Client: The target is a bacterial DUF3592 domain-containing protein: MRWYRFSVSCLLIGISVAASFWFSPSGTGEYQTSPDGKFTAHASNMSRGTFIGRLQYIELRVVESVTQREVWRVEFRHEVVTVPDYGDRSKQSFVDWAQDSSSVTISVGGKRQVTIPMQ

The starting nanobody, numbered sequentially along its chain, is: QVQLQESGGGLVQAGGSLRLSCAASGRTFSRYLMGWFRQAPGKEREFVATISSSGSSPYYTDSVKGRFTISRDNAKNTVYLQMNSLKPDDTAVYYCAATPQGGNGDPGKPPRWYWGQGTQVTVSS

Predicted structure:
Amino acid sequence: MRWYRFSVSCLLIGISVAASFWFSPSGTGEYQTSPDGKFTAHASNMSRGTFIGRLQYIELRVVESVTQREVWRVEFRHEVVTVPDYGDRSKQSFVDWAQDSSSVTISVGGKRQVTIPMQ
Amino acid sequence: QVQLQESGGGLVQAGGSLRLSCAASGRTFSRYLMGWFRQAPGKEREFVATISSSGSSPYYTDSVKGRFTISRDNAKNTVYLQMNSLKPDDTAVYYCAATPQGGNGDPGKPPRWYWGQGTQVTVSS
């Protein structure tokens, strides 16, 4: 009886931890701060669990660098083939600011890009 | 981890000049965007100037354009703020700041800002 109660409690804690991991968004990303320092652009491979399966998506965000206030965001599903690995440091940048900080261009897979103007 | 130490603050008459310096210690200074912020008594800390990691892209808040010049020397791990034509409204504690120019990792952990201890600038009328 005592061992059975302890085992049931450990199981319930384990289920709660597993559910938290399943539903919480997670991912890897690249960030680049604009040359003027005003904005930081993020490109991330994201996933989260839902009641009907695992949702995989790309998240593009622009924030004010100091305050972290979000000024732009888009999420979209992407084909699993040829999606950039935004977390890979191996010498490739997918997030490219214009030298005058007026826009940022983000590679999103294949030859596709998203350009976000800062005005 | 980056540690920042400001110097060059002091008391100056309106119309005068000061030059602030910020010495950085730690690895890879050349990968950091550097900046200056200030906080007057009873006010929130505000942005003054930034300079890109290469030194090629300075940026200023409107109230200091044409009067302040930010620069950096990556060989000396130092960033400077030349302050000319000072006004009493420029009176504040000035903070040196640093953040990585770019990076990779967990998107839930935003790039960290590192701050110095501050140096007092007082402009008398």
């Amino acid at each position: 009886m005592r061992w059975y109660r302890f085992s049931v409690s450990c199981l319930l804690i384990g289920i709660s931890v597993a559910a938290s991991f399943w539903f919480s968004p997670s991912g890897t990303g690249e960030y680049q701060t604009s040359p003027d320092g005003k904005f930081t652009a993020h490109a991330s491979n994201m996933s989260r669990g839902t009641f009907i399966g695992r949702l995989q998506y790309i998240e593009l965000r622009v924030v004010e660098s100091v305050t972290q206030r979000e000024v732009w965001r888009v999420e979209f599903r992407h084909e699993v083939v040829t999606v950039p690995d935004y977390g890979d440091r191996s010498k490739q940048s997918f997030v490219d600011w214009a030298q005058d900080s007026s826009s940022v261009t983000i590679s999103v897979g294949g030859k596709r890009q998203v350009t976000i103007p800062m005005q | 981890q980056v540690q920042l130490q400001e110097s060059g603050g002091g008391l100056v008459q309106a119309g005068g000049s000061l030059r602030l310096s910020c010495a950085a210690s730690g690895r890879t200074f050349s990968r950091y965007l550097m900046g200056w912020f200030r906080q007057a008594p009873g006010k929130e800390r505000e942005f003054v100037a930034t300079i890109s990691s290469s030194g090629s892209s300075p940026y200023y808040t409107d109230s200091v354009k044409g009067r302040f010049t930010i620069s950096r020397d990556n060989a000396k791990n130092t960033v400077y703020l030349q302050m000319n034509s000072l006004k009493p409204d420029d009176t504040a504690v000035y903070y040196c700041a640093a953040t990585p120019q770019g990076g990779n990792g967990d998107p839930g952990k935003p790039p960290r800002w590192y701050w110095g201890q501050g140096t007092q600038v007082t402009v008398s009328s």

Consultant: All structures and outcomes here are computed predictions, none checked by experiment.

Client: What does Leu33→Ser/Gly102→Trp/Asn104→His/Pro110→Asn do?

Consultant: Leu33, in CDR1, touches target Gly37. In CDR3, Gly102 grazes target Tyr31 and Gln32, Asn104 meets Tyr86, Gly87 and Arg89, and Pro110 meets Gln68. This variant is less likely to bind, by the model. His104 and Asn110 gain hydrogen bonds, but Ser33 loses contact and His104 keeps only target Arg89, which may outweigh them.

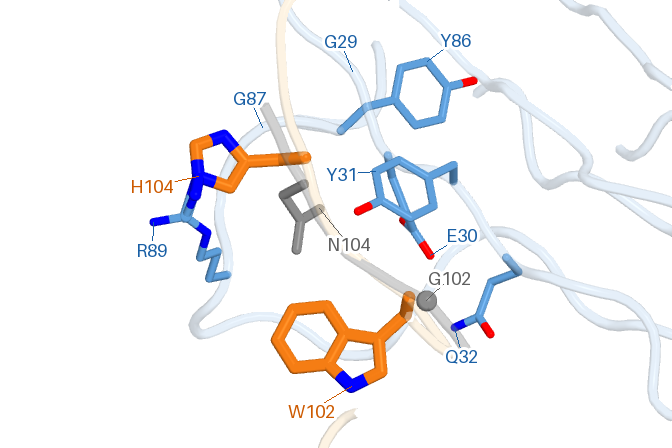
Asn104→His/Gly102→Trp near target Gln32 and Arg89, with old side chains gray, new ones orange and target residues blue. Only one of the repeated predictions is pictured each time, with dashes for its possible hydrogen bonds; only those that persist from model to model count as bonds in the text.

Client: And Tyr59→Glu/Asn104→Tyr/Asp106→Ser/Trp113→Leu?

Consultant: Tyr59, in CDR2, lies against target Asp36 and Lys38. Asn104 hydrogen-bonds to target Tyr86's backbone, Asp106 skims Gly27, and Trp113 covers Ser65 and Val66. The model makes binding less likely. Tyr104 reaches target Glu30, but Leu113 loses Ser65, and Glu59 sits beside Asp36, where like charges may repel.

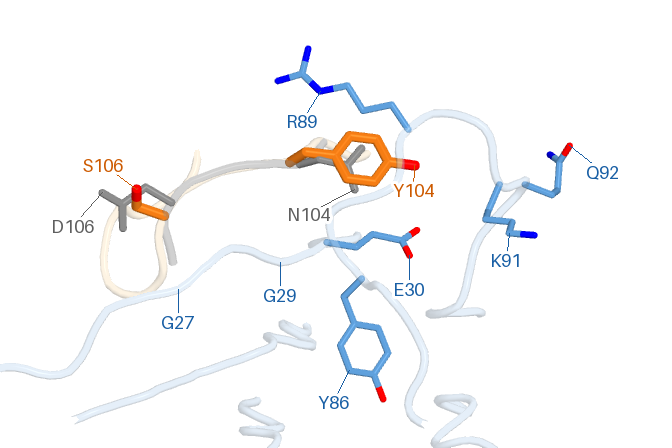
Asn104→Tyr/Asp106→Ser near target Gly27, Glu30 and Arg89.

Client: What about Gly105→Thr/Pro111→Phe?

Consultant: Gly105 pairs backbone to backbone with target Gly29, and Pro111 rests on Tyr31. Predicted binding becomes far less likely, with no reliable placement on the target. Glycine's freedom or proline's rigidity may be needed to shape CDR3.

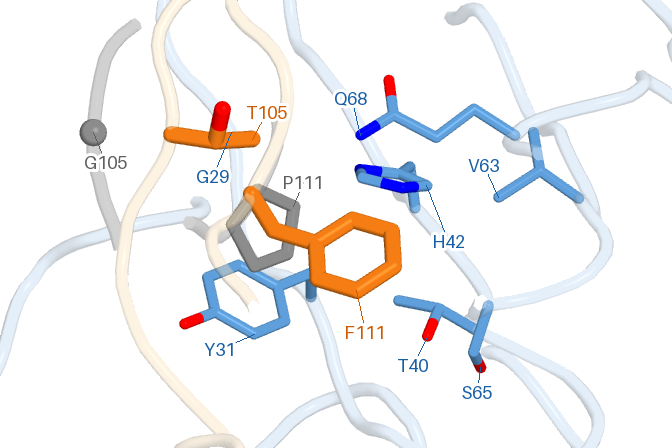
Gly105→Thr/Pro111→Phe near target Gly29 and Tyr31.

Client: How does Leu33→Ile/Gln101→Ala/Pro110→Phe/Arg112→Thr fare?

Consultant: Leu33 touches target Gly37, Gln101 hydrogen-bonds to Thr33, Pro110 touches Gln68, and Arg112 has no lasting partner. By the model, this variant is more likely to bind, and it becomes the current lead. Ile33 meets target Thr33, Ala101 keeps the backbone pairing, and Phe110 spreads over target Thr40, His42, Arg61 and Val63. A broad ring plausibly suits that sheet face, though no mutation is isolated.

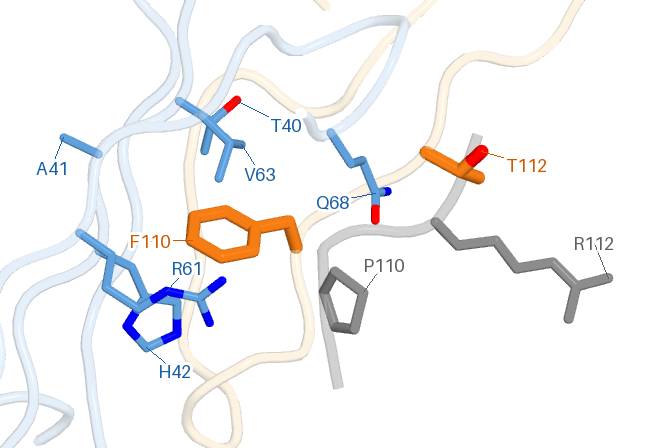
Pro110→Phe/Arg112→Thr near target Thr40, His42, Arg61 and Val63.

Client: From that lead, what of Ala101→Tyr/Gly105→Met/Asp106→His/Pro111→Gln?

Consultant: All four use backbone hydrogen bonds, to target Thr33, Gly29, His42 and Gln68 respectively. The variant is far less likely to bind, and the model cannot place it convincingly. Gly105 and Pro111 are again both replaced, so a distorted loop is plausible.

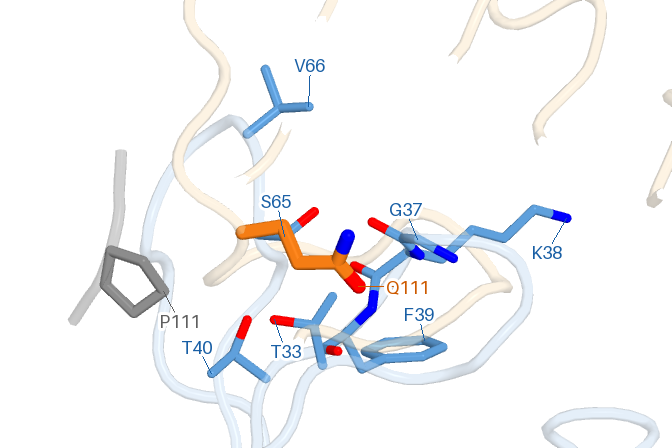
Pro111→Gln, laid onto the lead's pose, near target Thr40, Ser65 and Val66.

Client: And Tyr59→Lys/Pro100→Leu/Ala101→Leu/Phe110→Tyr?

Consultant: Tyr59 contacts target Pro35, Asp36 and Gln99, Pro100 and Ala101 hydrogen-bond to Thr33, and Phe110 covers the patch around His42. Binding is far less likely in the prediction, and no dependable arrangement emerges. Several contact sites change together, leaving the cause open.

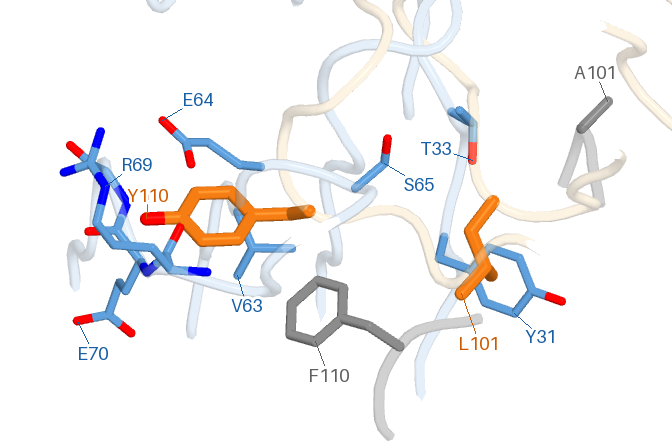
Phe110→Tyr/Ala101→Leu, laid onto the lead's pose, near target Tyr31, Thr33 and Val63.

Client: What happens with Ile33→Val/Pro100→Leu/Asn104→Phe/Lys109→Ser?

Consultant: Ile33 and Pro100 contact target Thr33, Asn104 touches Gly87, and Lys109 brushes His42. The model rates this far less likely to bind. Phe104 gains neighbors and Leu100 keeps its backbone bond, while the shorter Val33 only grazes the target. That looser fit may contribute, but the contacts hardly explain so large a drop.

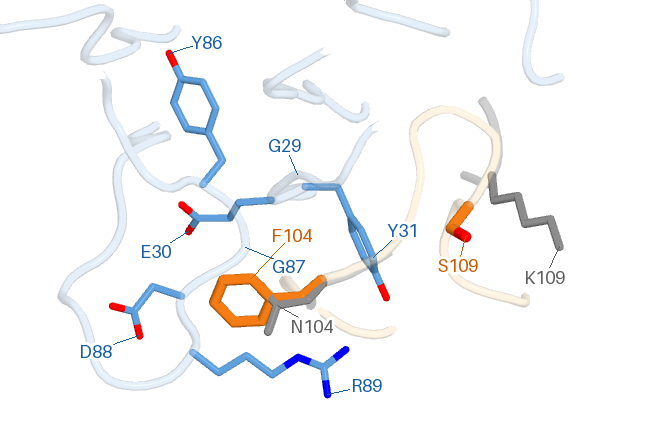
Asn104→Phe/Lys109→Ser near target Glu30, Tyr31, Tyr86 and Arg89.

Client: How about Gly103→Asp/Pro111→Ile?

Consultant: Both contact target Tyr31, Gly103 through backbone pairing and Pro111 with its ring. This variant is far less likely to bind, by the model, which finds no trustworthy fit. Either replacement could disturb how CDR3 lies along that strand.

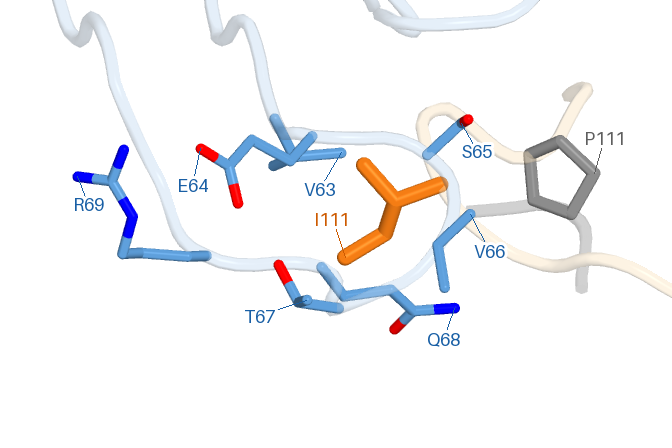
Pro111→Ile, laid onto the lead's pose, near target Val63, Ser65 and Gln68.

Client: And Gly102→Pro/Asn104→Tyr?

Consultant: Gly102 skims target Tyr31 and Gln32, and Asn104 touches Gly87. Binding comes out far less likely in the model. The nanobody shifts, Tyr104 has no steady partner, and binder residues 100, 101 and 103 lose their backbone bonds. Proline restricts the backbone and lacks an amide hydrogen, so it probably disrupts the strand pairing.

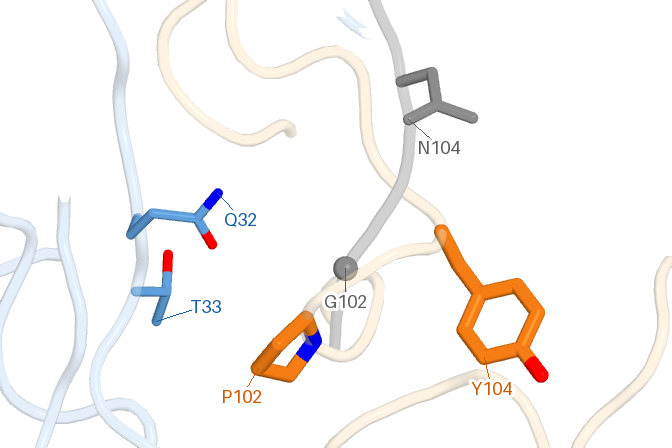
Asn104→Tyr/Gly102→Pro, with the old binder laid onto the new pose, near target Gln32 and Thr33.

Client: What does Ala101→Ser/Asn104→Tyr/Phe110→Ile/Thr112→Glu do?

Consultant: Ala101 pairs with target Thr33, Asn104 touches Gly87, Phe110 covers the His42 patch, and Thr112 grazes Gln68. The variant is about as likely to bind as the current lead, by the model, so the lead stays. Ser101 keeps the pairing. Tyr104 adds target Glu30 and Arg89 while Ile110 retains only His42, so gain and loss may cancel.

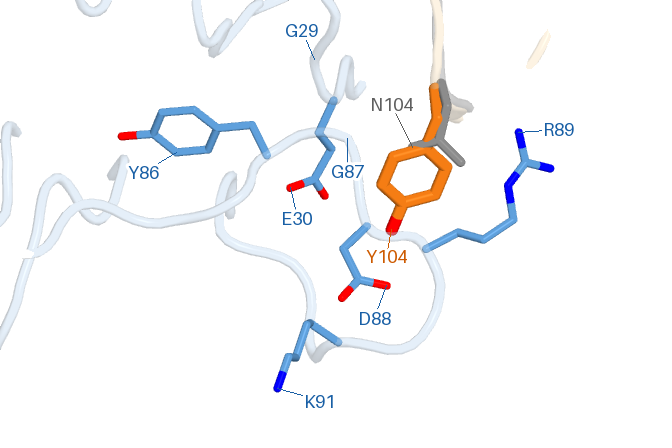
Asn104→Tyr near target Glu30, Gly87 and Arg89.

Client: And Pro100→Leu/Gly102→Ser?

Consultant: Pro100's backbone bonds to target Thr33, and Gly102 lightly contacts Tyr31 and Gln32. The predicted likelihood of binding is essentially unchanged. Both replacements preserve those contacts, suggesting that Leu100 alone does not explain the earlier drops.

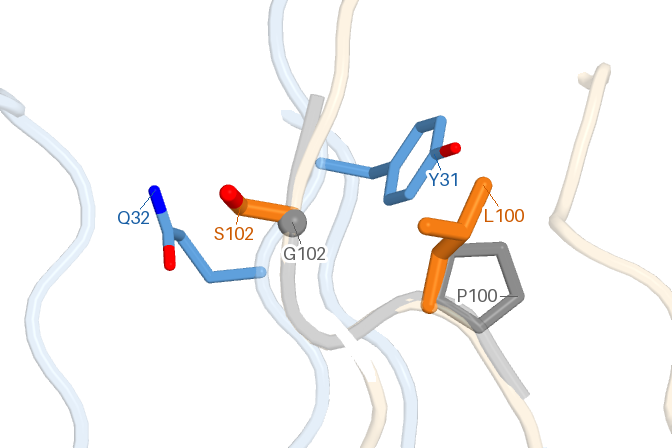
Pro100→Leu/Gly102→Ser near target Tyr31 and Gln32.

Client: What about Tyr59→Ile/Gly102→Asp?

Consultant: Tyr59 lies against target Pro35 and Asp36 and hydrogen-bonds to Gln99's backbone, while Gly102 skims Tyr31 and Gln32. The model finds this less likely to bind. Asp102 forms a salt bridge with target Arg89, but Ile59 keeps only Asp36. Losing tyrosine's ring and hydroxyl may cost more than an exposed charge pair returns.

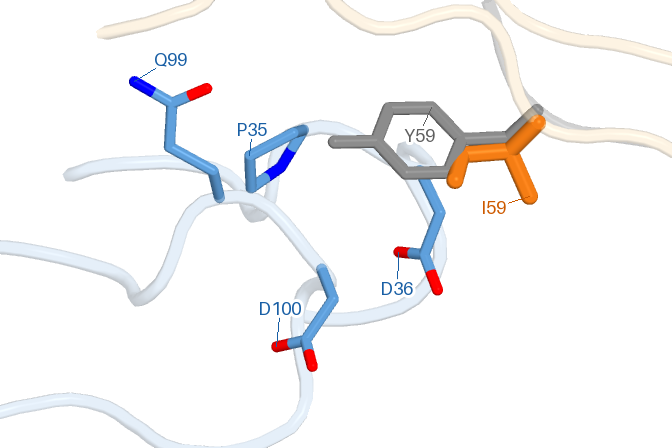
Tyr59→Ile near target Pro35, Asp36 and Gln99.

Client: How does Thr99→Ile/Asn104→Tyr fare?

Consultant: The binder's Thr99 just reaches target Thr33, and Asn104 touches Gly87. This variant is more likely to bind, by the model, and becomes the current lead. Ile99 settles against target Thr33, and Tyr104 lies among Glu30, Tyr86, Gly87 and Arg89. Both seem to add buried surface, though Tyr104's mixed history cautions against crediting it alone.

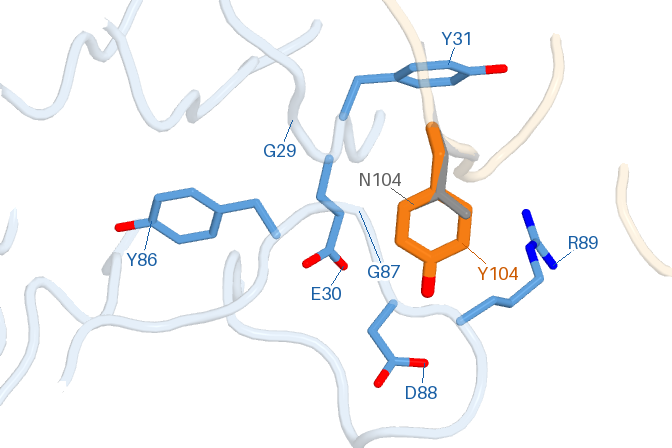
Asn104→Tyr near target Glu30, Tyr86, Gly87 and Arg89.

Client: From there, what of Asp106→Lys/Pro107→Val/Phe110→Pro/Thr112→Lys?

Consultant: Asp106 and Thr112 make only glancing contacts, Pro107 rests on target Gly27, Ser44 and Met46, and Phe110 covers the His42 patch. Binding is about equally likely in the model, so the lead stands. Pro110 gives up that patch for target Gln68, while Val107 gains backbone pairing with Gly27, perhaps compensating.

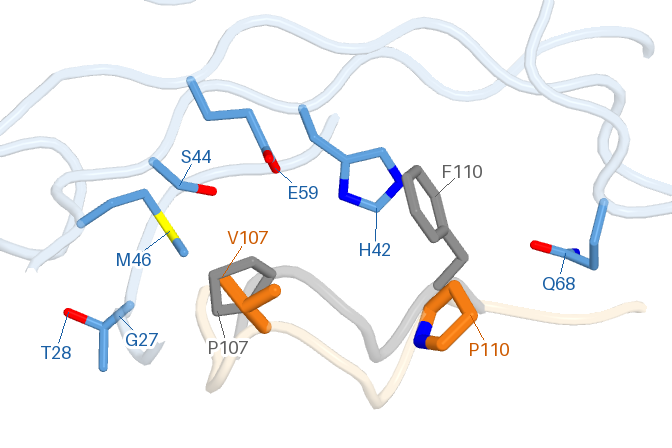
Pro107→Val/Phe110→Pro near target Gly27, His42, Met46 and Gln68.

Client: And Ile33→Phe/Pro100→Tyr/Gly102→Met/Lys109→Leu?

Consultant: Ile33 contacts target Thr33, Pro35 and Gly37, Pro100 meets Tyr31 and Thr33, and Gly102 and Lys109 only brush the surface. By the model, the variant is less likely to bind. Leu109 gains target Tyr31, but the binder's Phe37 loses Val66 and its Thr50 loses a hydrogen bond to Asp36. The added bulk may nudge these neighbors away.

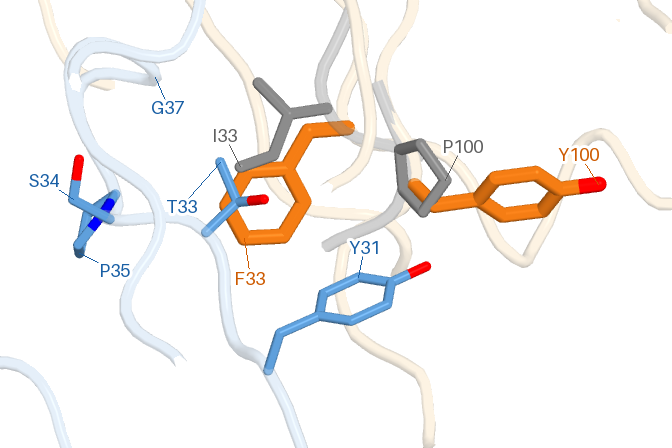
Ile33→Phe/Pro100→Tyr near target Tyr31, Thr33, Pro35 and Gly37.

Client: What does Ser57→Thr/Gly103→Val do?

Consultant: Ser57, in CDR2, hydrogen-bonds to target Gln99, and Gly103 pairs with Tyr31. Predicted binding is far less likely, with no credible docked structure. Both variants replacing Gly103 behave this way, suggesting little room for a side chain, though neither isolates it.

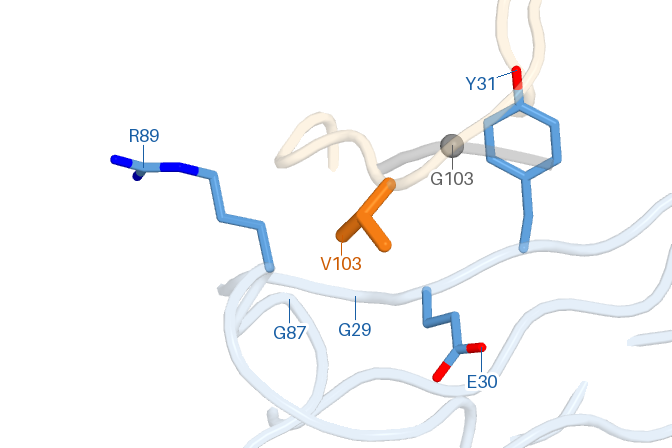
Gly103→Val near target Glu30, Tyr31 and Arg89.

Client: Which design is best overall?

Consultant: The one carrying Leu33→Ile/Thr99→Ile/Gln101→Ala/Asn104→Tyr/Pro110→Phe/Arg112→Thr. It is more likely to bind than the start, by the model, with a moderately confident interface: QVQLQESGGGLVQAGGSLRLSCAASGRTFSRYIMGWFRQAPGKEREFVATISSSGSSPYYTDSVKGRFTISRDNAKNTVYLQMNSLKPDDTAVYYCAAIPAGGYGDPGKFPTWYWGQGTQVTVSS

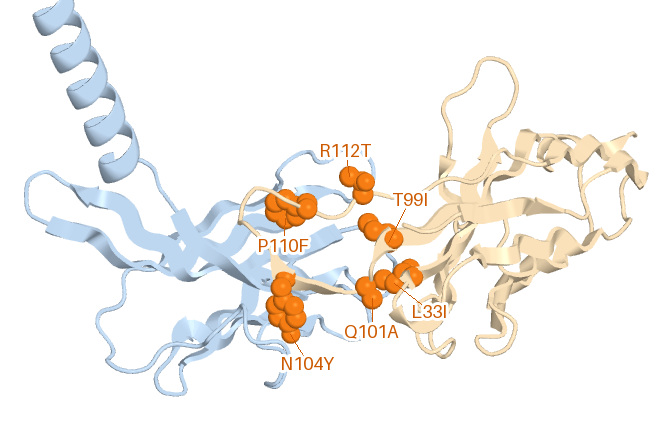
The final complex, with the target pale blue, the binder pale orange and side chains differing from the start as orange spheres.

Client: So what does this target want from a binder?

Consultant: The predictions favor a CDR3 that pairs along the target's strand, with binder Ala101, Gly103 and Gly105 bonding to the backbones of target Thr33, Tyr31 and Gly29. They favor small residues at binder positions 101 and 102, glycine at 103 and 105, and proline at 111.

Around that core, they favor isoleucine at 33 and 99 against target Thr33, tyrosine at 104 beside target Glu30 and Arg89, and phenylalanine at 110 over target His42, though 110 accepts smaller residues in some combinations. Binder Tyr59 and Trp113 appear worth keeping against the target's Pro35–Asp36 and Ser65–Val66 loops.

They disfavor proline or bulk at 102, replacing Gly103, Gly105 or Pro111, and trading close packing for new polar contacts. Since mutations always come in groups, each single-position preference remains an inference.